User: Which surface of this target, a Chitinophagaceae response regulator, does the minibinder cover?
Target: MTKKILLADDDSDDRFIFDQVFEDLGYSRSALDFVENGIEVIQYLDAIPGTGNLPNLIILDHNMPKMNGMQTLSYLKTSDRYKHITVIIYSTYNDAVFMDQCTRLGAEATISKPSSYEEYTDMVKSFLNTGR
Starting binder: GEEDKEELLERFKEAVEEMFEQNGSHYDPEYLEEIMELFEEFLEEAIEEGKDEYIKEALELGDEEFKEFAIIVLGNILIYMALQ

Structure prediction before any mutation:
């Protein structure tokens, strides 16, 4: 069963690397969608009828314009329709206070952004092994 | 001013109610009231700091831009409520 993953990140280099890693790991282009900020996450989800086609996983960059990752996380986790979606925050800013705040807001995990293609591949593999 | 503040509060409330309906959230009146009380406190602090222009700017937004403003503000309020 192919997972549906939504990545929110305003950095085109990050989106390009994710796309390449998914392709290299053999996943369909249809398994991964991209948006550039938290407003677009909400617009994306609001456009999906019902709950059967919601993404299984949302990956949020924290540093995004308009609506950042934590703002988006809090909105998703207080929304009855969306609170079941697994959300992972990934950020270059990942100290213990930040990680604790994201956990308290309902994130499944907070991950430091990779600095190499190999690290991106390992991170993506870990997402795909999460199950849901 | 005060008239602008009250107008912004009402417009924001309408936007939040629409958002909860769109995302399927059941809300009780006290939950929405808590959100509105916090937003009013934020607006009152802005007025005390001489930042009334932000209120006027928000009221000048078109419907789509206001919805985006309201989502961002709600996100901040929800963080504040969760981390208290």
């Amino acid at each position: 069963m192919t997972k549906k993953i939504l990545l929110a990140d305003d950095d085109s280099d990050d989106r390009f690397i994710f796309d390449q890693v998914f392709e290299d790991l053999g996943y369909s282009r249809s398994a991964l969608d991209f948006v550039e900020n938290g407003i677009e996450v909400i617009q994306y989800l609001d456009a999906i009828p019902g709950t059967g086609n919601l993404p299984n996983l949302i990956i949020l960059d924290h540093n995004m314009p308009k609506m950042n990752g934590m703002q988006t996380l809090s909105y998703l986790k207080t929304s009855d329709r969306y609170k079941h979606i697994t959300v992972i925050i990934y950020s270059t800013y990942n100290d213990a206070v930040f990680m604790d705040q994201c956990t308290r807001l309902g994130a499944e995990a907070t991950i430091s952004k990779p600095s190499s293609y190999e690290e991106y591949t390992d991170m993506v593999k870990s997402f795909l092994n999460t199950g849901r | 001013g005060e008239e602008d503040k009250e107008e912004l509060l009402e417009r924001f409330k309408e936007a939040v109610e629409e958002m909860f309906e769109q995302n399927g959230s059941h809300y009780d009146p006290e939950y929405l009231e808590e959100i509105m009380e916090l937003f009013e406190e934020f607006l009152e602090e802005a007025i005390e700091e001489g930042k009334d222009e932000y209120i006027k700017e928000a009221l000048e937004l078109g419907d789509e831009e206001f919805k985006e403003f309201a989502i961002i503000v709600l996100g901040n309020i929800l963080i504040y409520m969760a981390l208290q």

Reply: It covers a largely helical face, including target I39, M67, M70, Y75 and L105, plus the loop from S79 to Y82. The binder's fourth helix lies across the face, while the end of its first helix and the following loop reach the target's loop. All structures and binding changes here are computed, reflecting how a model rates each variant's interface, and nothing is measured.

User: Binder Q22 hydrogen-bonds to target D46's backbone, E68 forms a salt bridge with target K66, L78 rests on target S74 and T78, and L83 on target Q101, R104 and L105. After Q22E, E68R, L78Y and L83I, does binding go down?

Reply: Yes, predicted binding falls sharply, with no reliable pose. E22 and R68 could each face a like charge, but no single mutation can be blamed. The starting design remains the incumbent, the best so far.

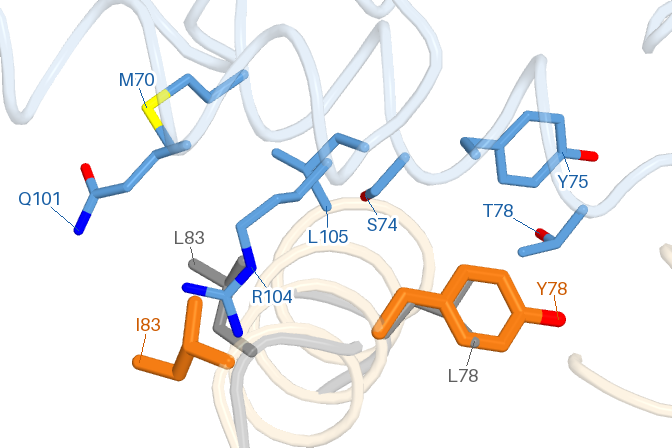
L78Y and L83I overlaid on the starting pose near target T78 and L105, with old side chains gray, new ones orange and target residues blue. The close-ups each come from a single predicted structure, whose polar contacts are dashed; only those that persist from model to model count as bonds in the text.

User: Binder G75 has a backbone hydrogen bond to target S74, L78 meets target S74 and T78, and F39 and L59 have no steady target contact. Do F39A, L59K, G75A and L78A weaken binding?

Reply: No, they greatly strengthen predicted binding, and all four carry forward. A75 keeps the hydrogen bond and adds packing on target Q71, while A78 only grazes its neighbors. Alanine at 75 may steady the helix and fill a small gap, though its share isn't isolated.

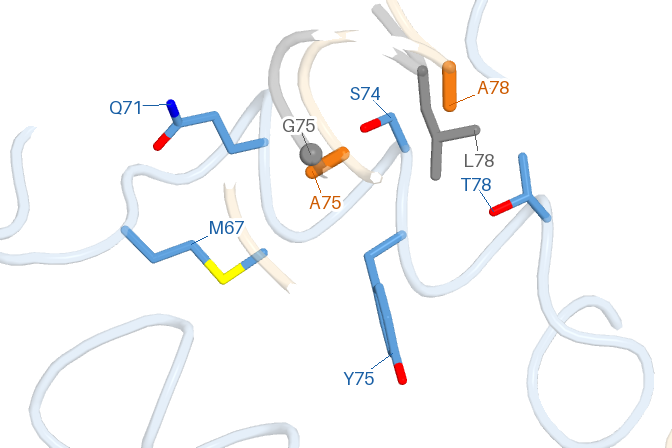
G75A and L78A beside target Q71, S74 and T78.

User: Binder E21 has no lasting target contact. Could E21K boost affinity?

Reply: No, predicted binding stays about level, so the incumbent stands. K21 also makes no steady contact, probably why reversing the charge matters little.

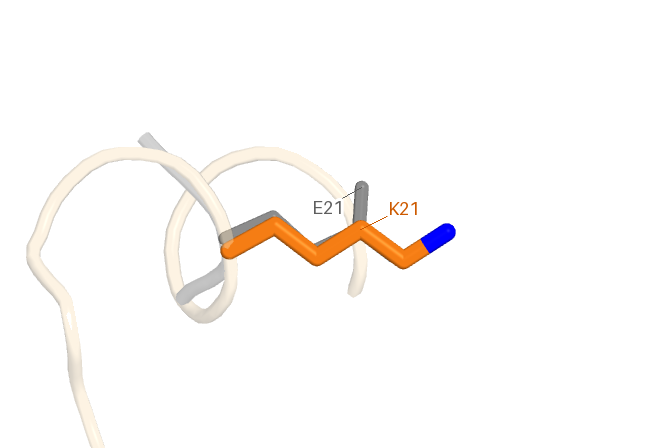
E21K, with no target residue close enough to draw.

User: Binder E68 lies against target I39, and I71 against target I42, M67 and Y75. Does binding drop after E68H and I71F?

Reply: Yes, it is predicted to drop steeply, and the model cannot place the binder with confidence. A rigid phenyl ring may crowd the hydrophobic patch, but the histidine could also be responsible.

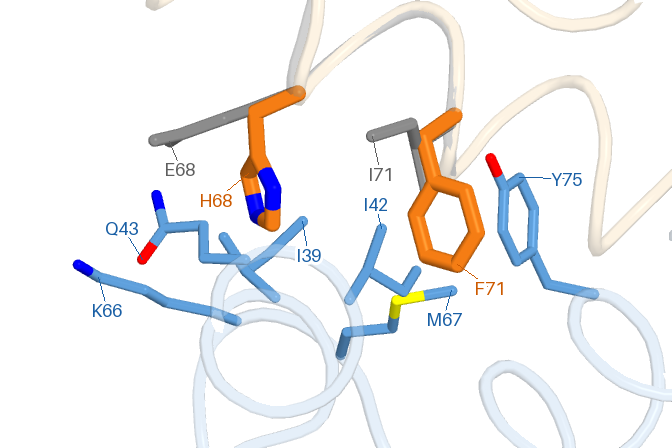
I71F and E68H overlaid on the incumbent's pose near target I39, I42, M67 and Y75.

User: Binder Y31 brushes target T78, I72 contacts target I39 and M67, N76 hydrogen-bonds to target Q71, and I79 contacts target M70, Q71, S74 and L105. Do Y31V, I72Y, N76H and I79M weaken binding?

Reply: Yes, severely in the prediction, leaving no dependable pose. Three interface side chains change shape together and may no longer fit, though their effects can't be separated.

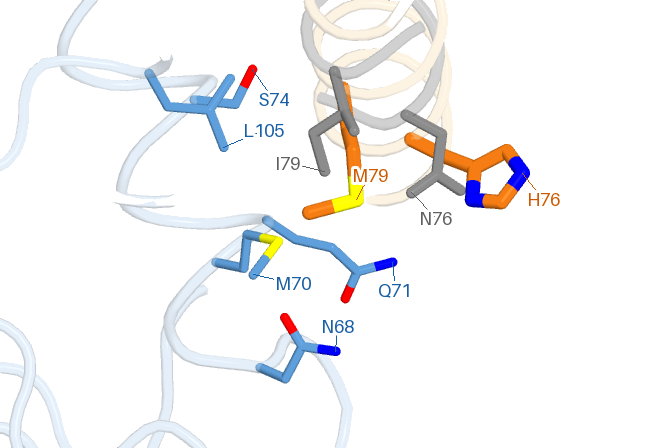
I79M and N76H near target M70, Q71 and L105.

User: Binder K51 has no steady target contact, while I79 sits among target M70, Q71, S74 and L105. Could K51Y with I79T boost affinity?

Reply: No, computed binding is about unchanged, and neither is kept. Y51 makes no steady contact. T79 trades the packing for a hydrogen bond to target S74, which binder A75 loses, and binder L83 gains packing on target L105. These changes may roughly cancel.

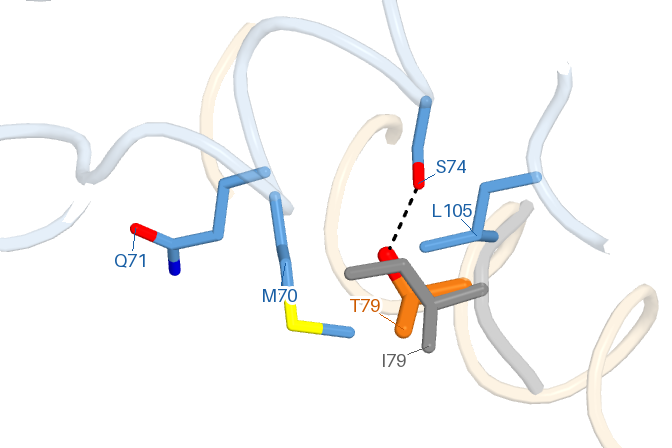
I79T among target M70, Q71, S74 and L105.

User: Binder A75 touches target Q71 and hydrogen-bonds through its backbone to target S74. After A75H, does binding go down?

Reply: Yes, predicted binding goes far down, with no trustworthy pose. The helix probably runs so close to the target here that glycine or alanine fits but a ring cannot.

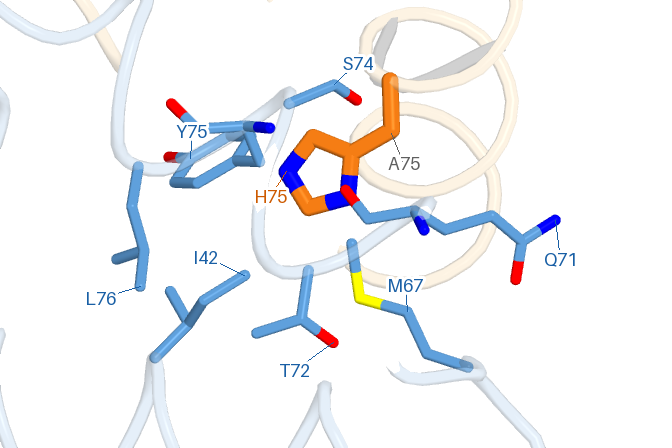
A75H overlaid on the incumbent's pose near target Q71, S74 and Y75.

User: Binder V73 has no steady target contact, and A78 only skims target S74 and T78. Do V73A and A78L weaken binding?

Reply: No, they strengthen predicted binding, and both join the incumbent. The restored L78 packs against target T78, while binder N23 gains contacts with target S79 and R81. Leucine's reach may help, as may alanine's preference for helices at 73, which still makes no steady contact. This hints that the earlier gain came despite L78A.

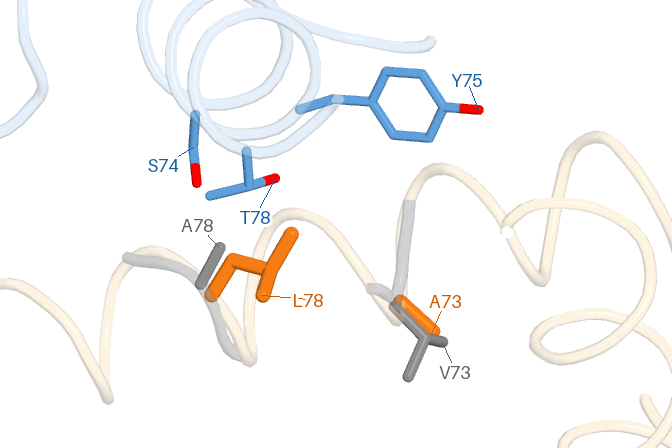
A78L and V73A, with target S74, Y75 and T78.

User: Binder G1 makes no stable contact with the target. Could G1S boost affinity?

Reply: No, it reduces predicted binding and is dropped. S1 makes no stable contact either. Binder N23 loses its hydrogen bond to target S79, but the contacts don't explain how so remote a mutation acts.

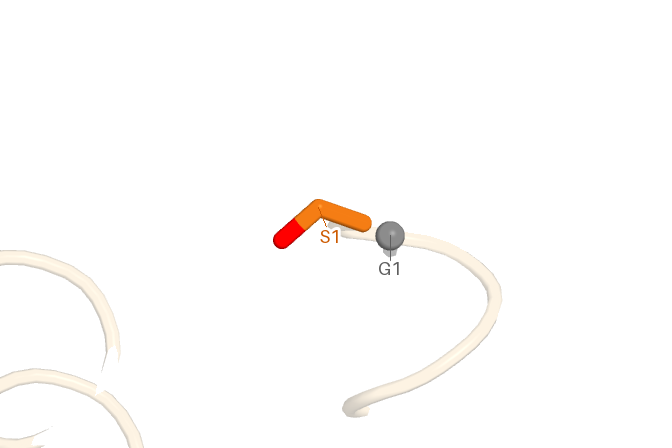
G1S, with no target residue near enough to show.

User: Binder M19 leans on target Y75, and H26's backbone hydrogen-bonds to target D80. Does binding fall after M19I and H26D?

Reply: No, it is predicted to stay about level, and the incumbent is unchanged. I19 still meets target Y75, while D26 only grazes target D80. Binder N23 switches its hydrogen bond from target S79 to Y75, and binder I71 and L74 lose some packing. This edge seems able to rearrange at little net cost.

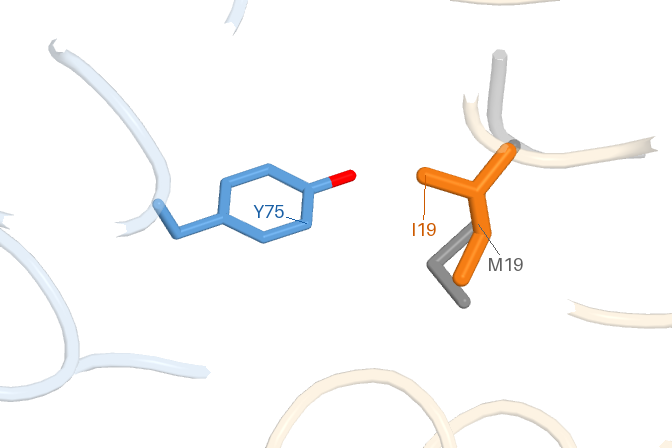
M19I beside target Y75.

User: Binder L83 packs against target Q101, R104 and L105, with a backbone hydrogen bond to R104. Does L83G weaken binding?

Reply: Yes, the model expects weaker binding. G83 scarcely reaches target R104, although binder A82 picks up a backbone hydrogen bond to it. That apparently cannot replace leucine's nonpolar cover at this end of the site.

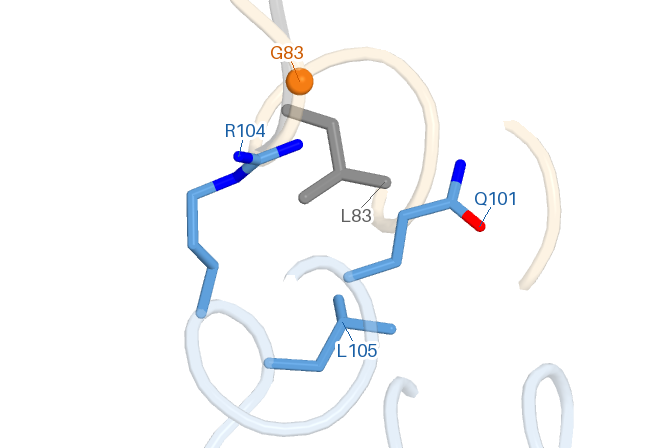
L83G next to target Q101, R104 and L105.

User: Binder I79 still contacts target M70, Q71, S74 and L105. Could I79N boost affinity?

Reply: No, predicted binding declines. N79 hydrogen-bonds to target S74 and keeps packing only on L105. Threonine made such a bond without an overall loss, albeit alongside K51Y, so its branched, partly nonpolar shape may suit this spot better than an amide.

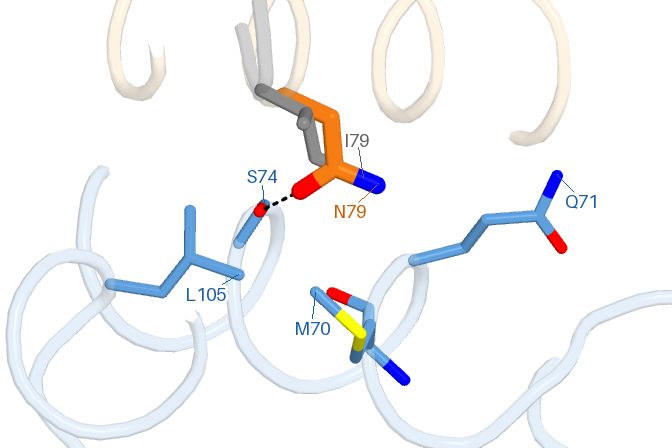
I79N among target M70, Q71, S74 and L105.

User: Binder I72 rests on target I39 and M67. After I72M, does binding go down?

Reply: Yes, it plunges in the prediction, and no convincing pose emerges. Methionine is hydrophobic too, so the patch probably needs isoleucine's compact, branched shape as well.

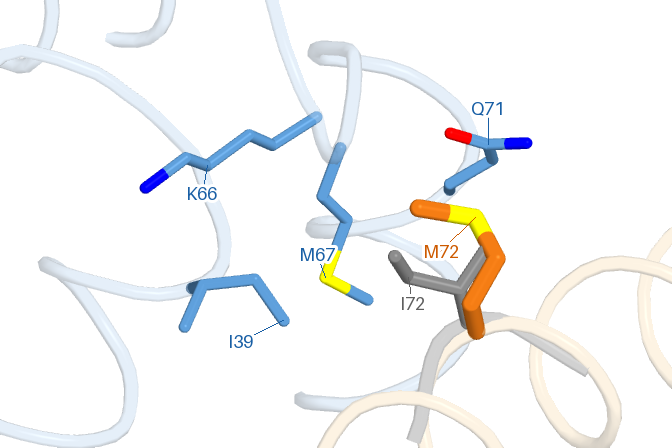
I72M near target I39 and M67.

User: Binder N23 hydrogen-bonds to target S79 and to R81's backbone, and I79 lies on target M70, Q71, S74 and L105. Do N23K and I79M weaken binding?

Reply: Yes, the predicted loss is large. K23 leaves its old partners to form a salt bridge with target D46 and pack on target Y75 and Y82. M79 retains only target M70 and L105, and binder S25 loses its hydrogen bond to target D80. The salt bridge seemingly cannot offset these losses, though either mutation could dominate.

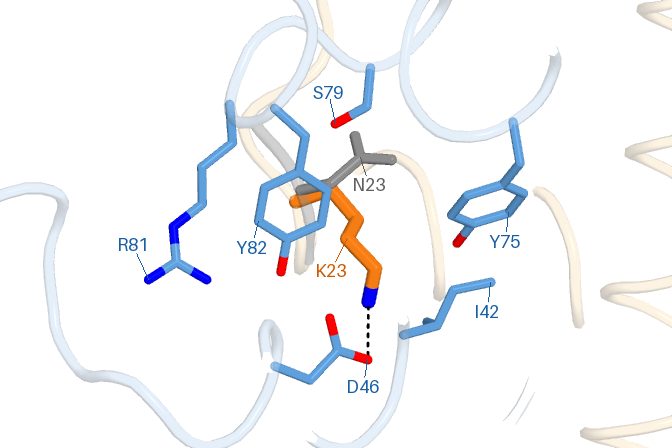
N23K near target D46, Y75, S79 and Y82.

User: Binder A82 makes only glancing contact with target R104 and L105. Could A82W boost affinity?

Reply: No, predicted binding is far weaker, with no reliable placement. There is probably too little room for an indole ring, so light contact need not signal a cavity to fill.

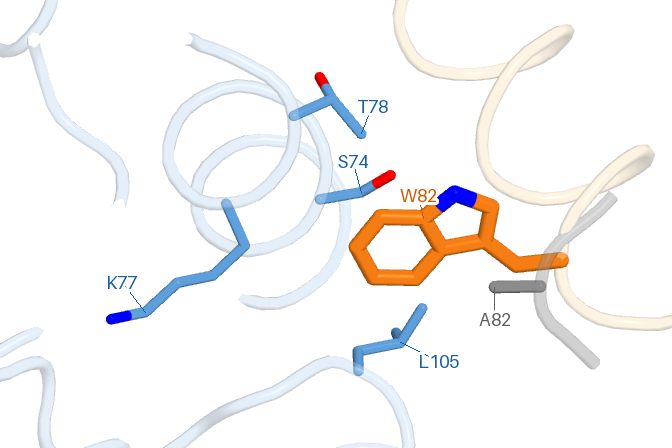
A82W near target S74, K77, T78 and L105.

User: Back at binder I72, which covers target I39 and M67, does binding drop after I72T?

Reply: Yes, the computed drop is large and the pose uncertain. Threonine keeps the branching but is smaller and polar. Taken with methionine, this suggests the patch needs both shape and hydrophobic bulk.

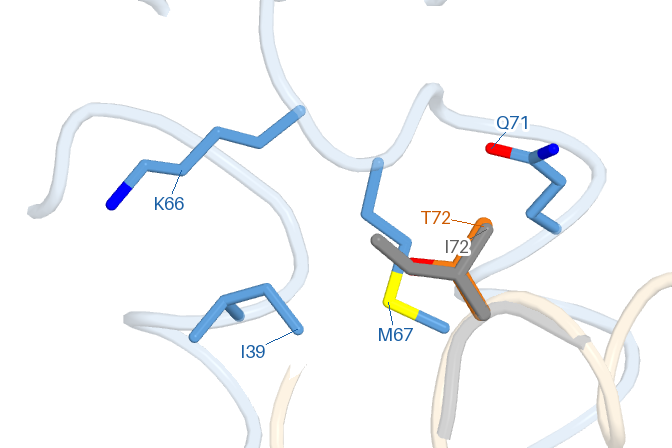
I72T overlaid on the incumbent's pose near target I39 and M67.

User: Binder I71 nestles among target I39, I42, M67 and Y75. Does I71L weaken binding?

Reply: No, it strengthens predicted binding and is kept. L71 meets the same four residues. Binder N23 gains a hydrogen bond to target Y75 and binder L78 adds packing on target S74, while binder M19 loses contact with target Y75. Moving the side chain's branch outward may seat the helix better without adding bulk.

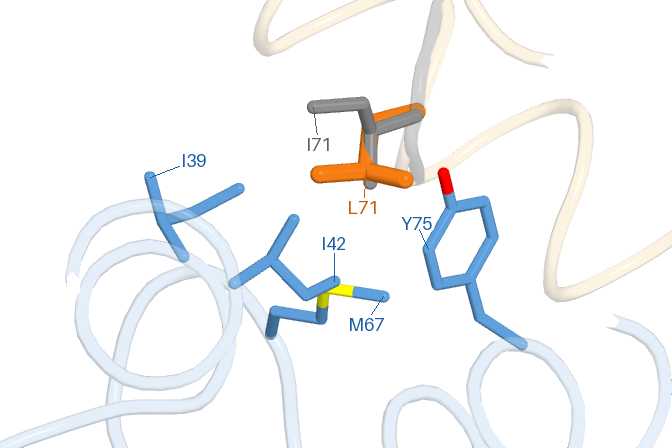
I71L among target I39, I42, M67 and Y75.

User: Which design comes out best overall?

Reply: That last variant, with F39A, L59K, I71L, V73A and G75A relative to the start. Its interface is modelled confidently, and its predicted binding is far stronger than the starting design's.
Final binder: GEEDKEELLERFKEAVEEMFEQNGSHYDPEYLEEIMELAEEFLEEAIEEGKDEYIKEAKELGDEEFKEFALIALANILIYMALQ

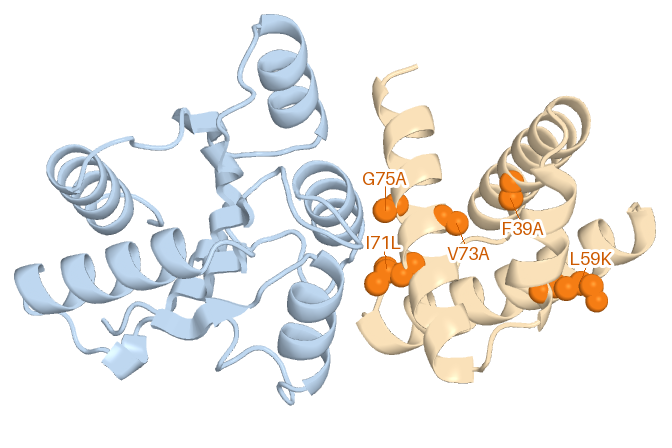
The final complex, with the target pale blue, the binder pale orange and side chains that differ from the start as orange spheres.

User: What does this target want from a binder?

Reply: The predictions favor a closely fitted, mostly aliphatic face on the binder's fourth helix. Binder L71 and I72 cover the hydrophobic patch around target I39 and M67, with leucine preferred at 71 and isoleucine at 72. Binder position 75 needs to stay small, with alanine against target Q71 and S74. Binder L74 and L78 meet target Y75 and T78, respectively, while I79 and L83 cover target L105 and its neighbors. Threonine appears tolerable at 79.

Polar contacts complete the modelled interface: binder N76 hydrogen-bonds to target Q71, and binder N23, S25 and H26 hold target Y75 and the loop around D80, though none is mutated alone.

The predictions argue against rings at binder positions 75 and 82, methionine or threonine at 72, asparagine at 79, and glycine at 83. They also caution against expecting a new hydrogen bond or salt bridge to make up for lost packing.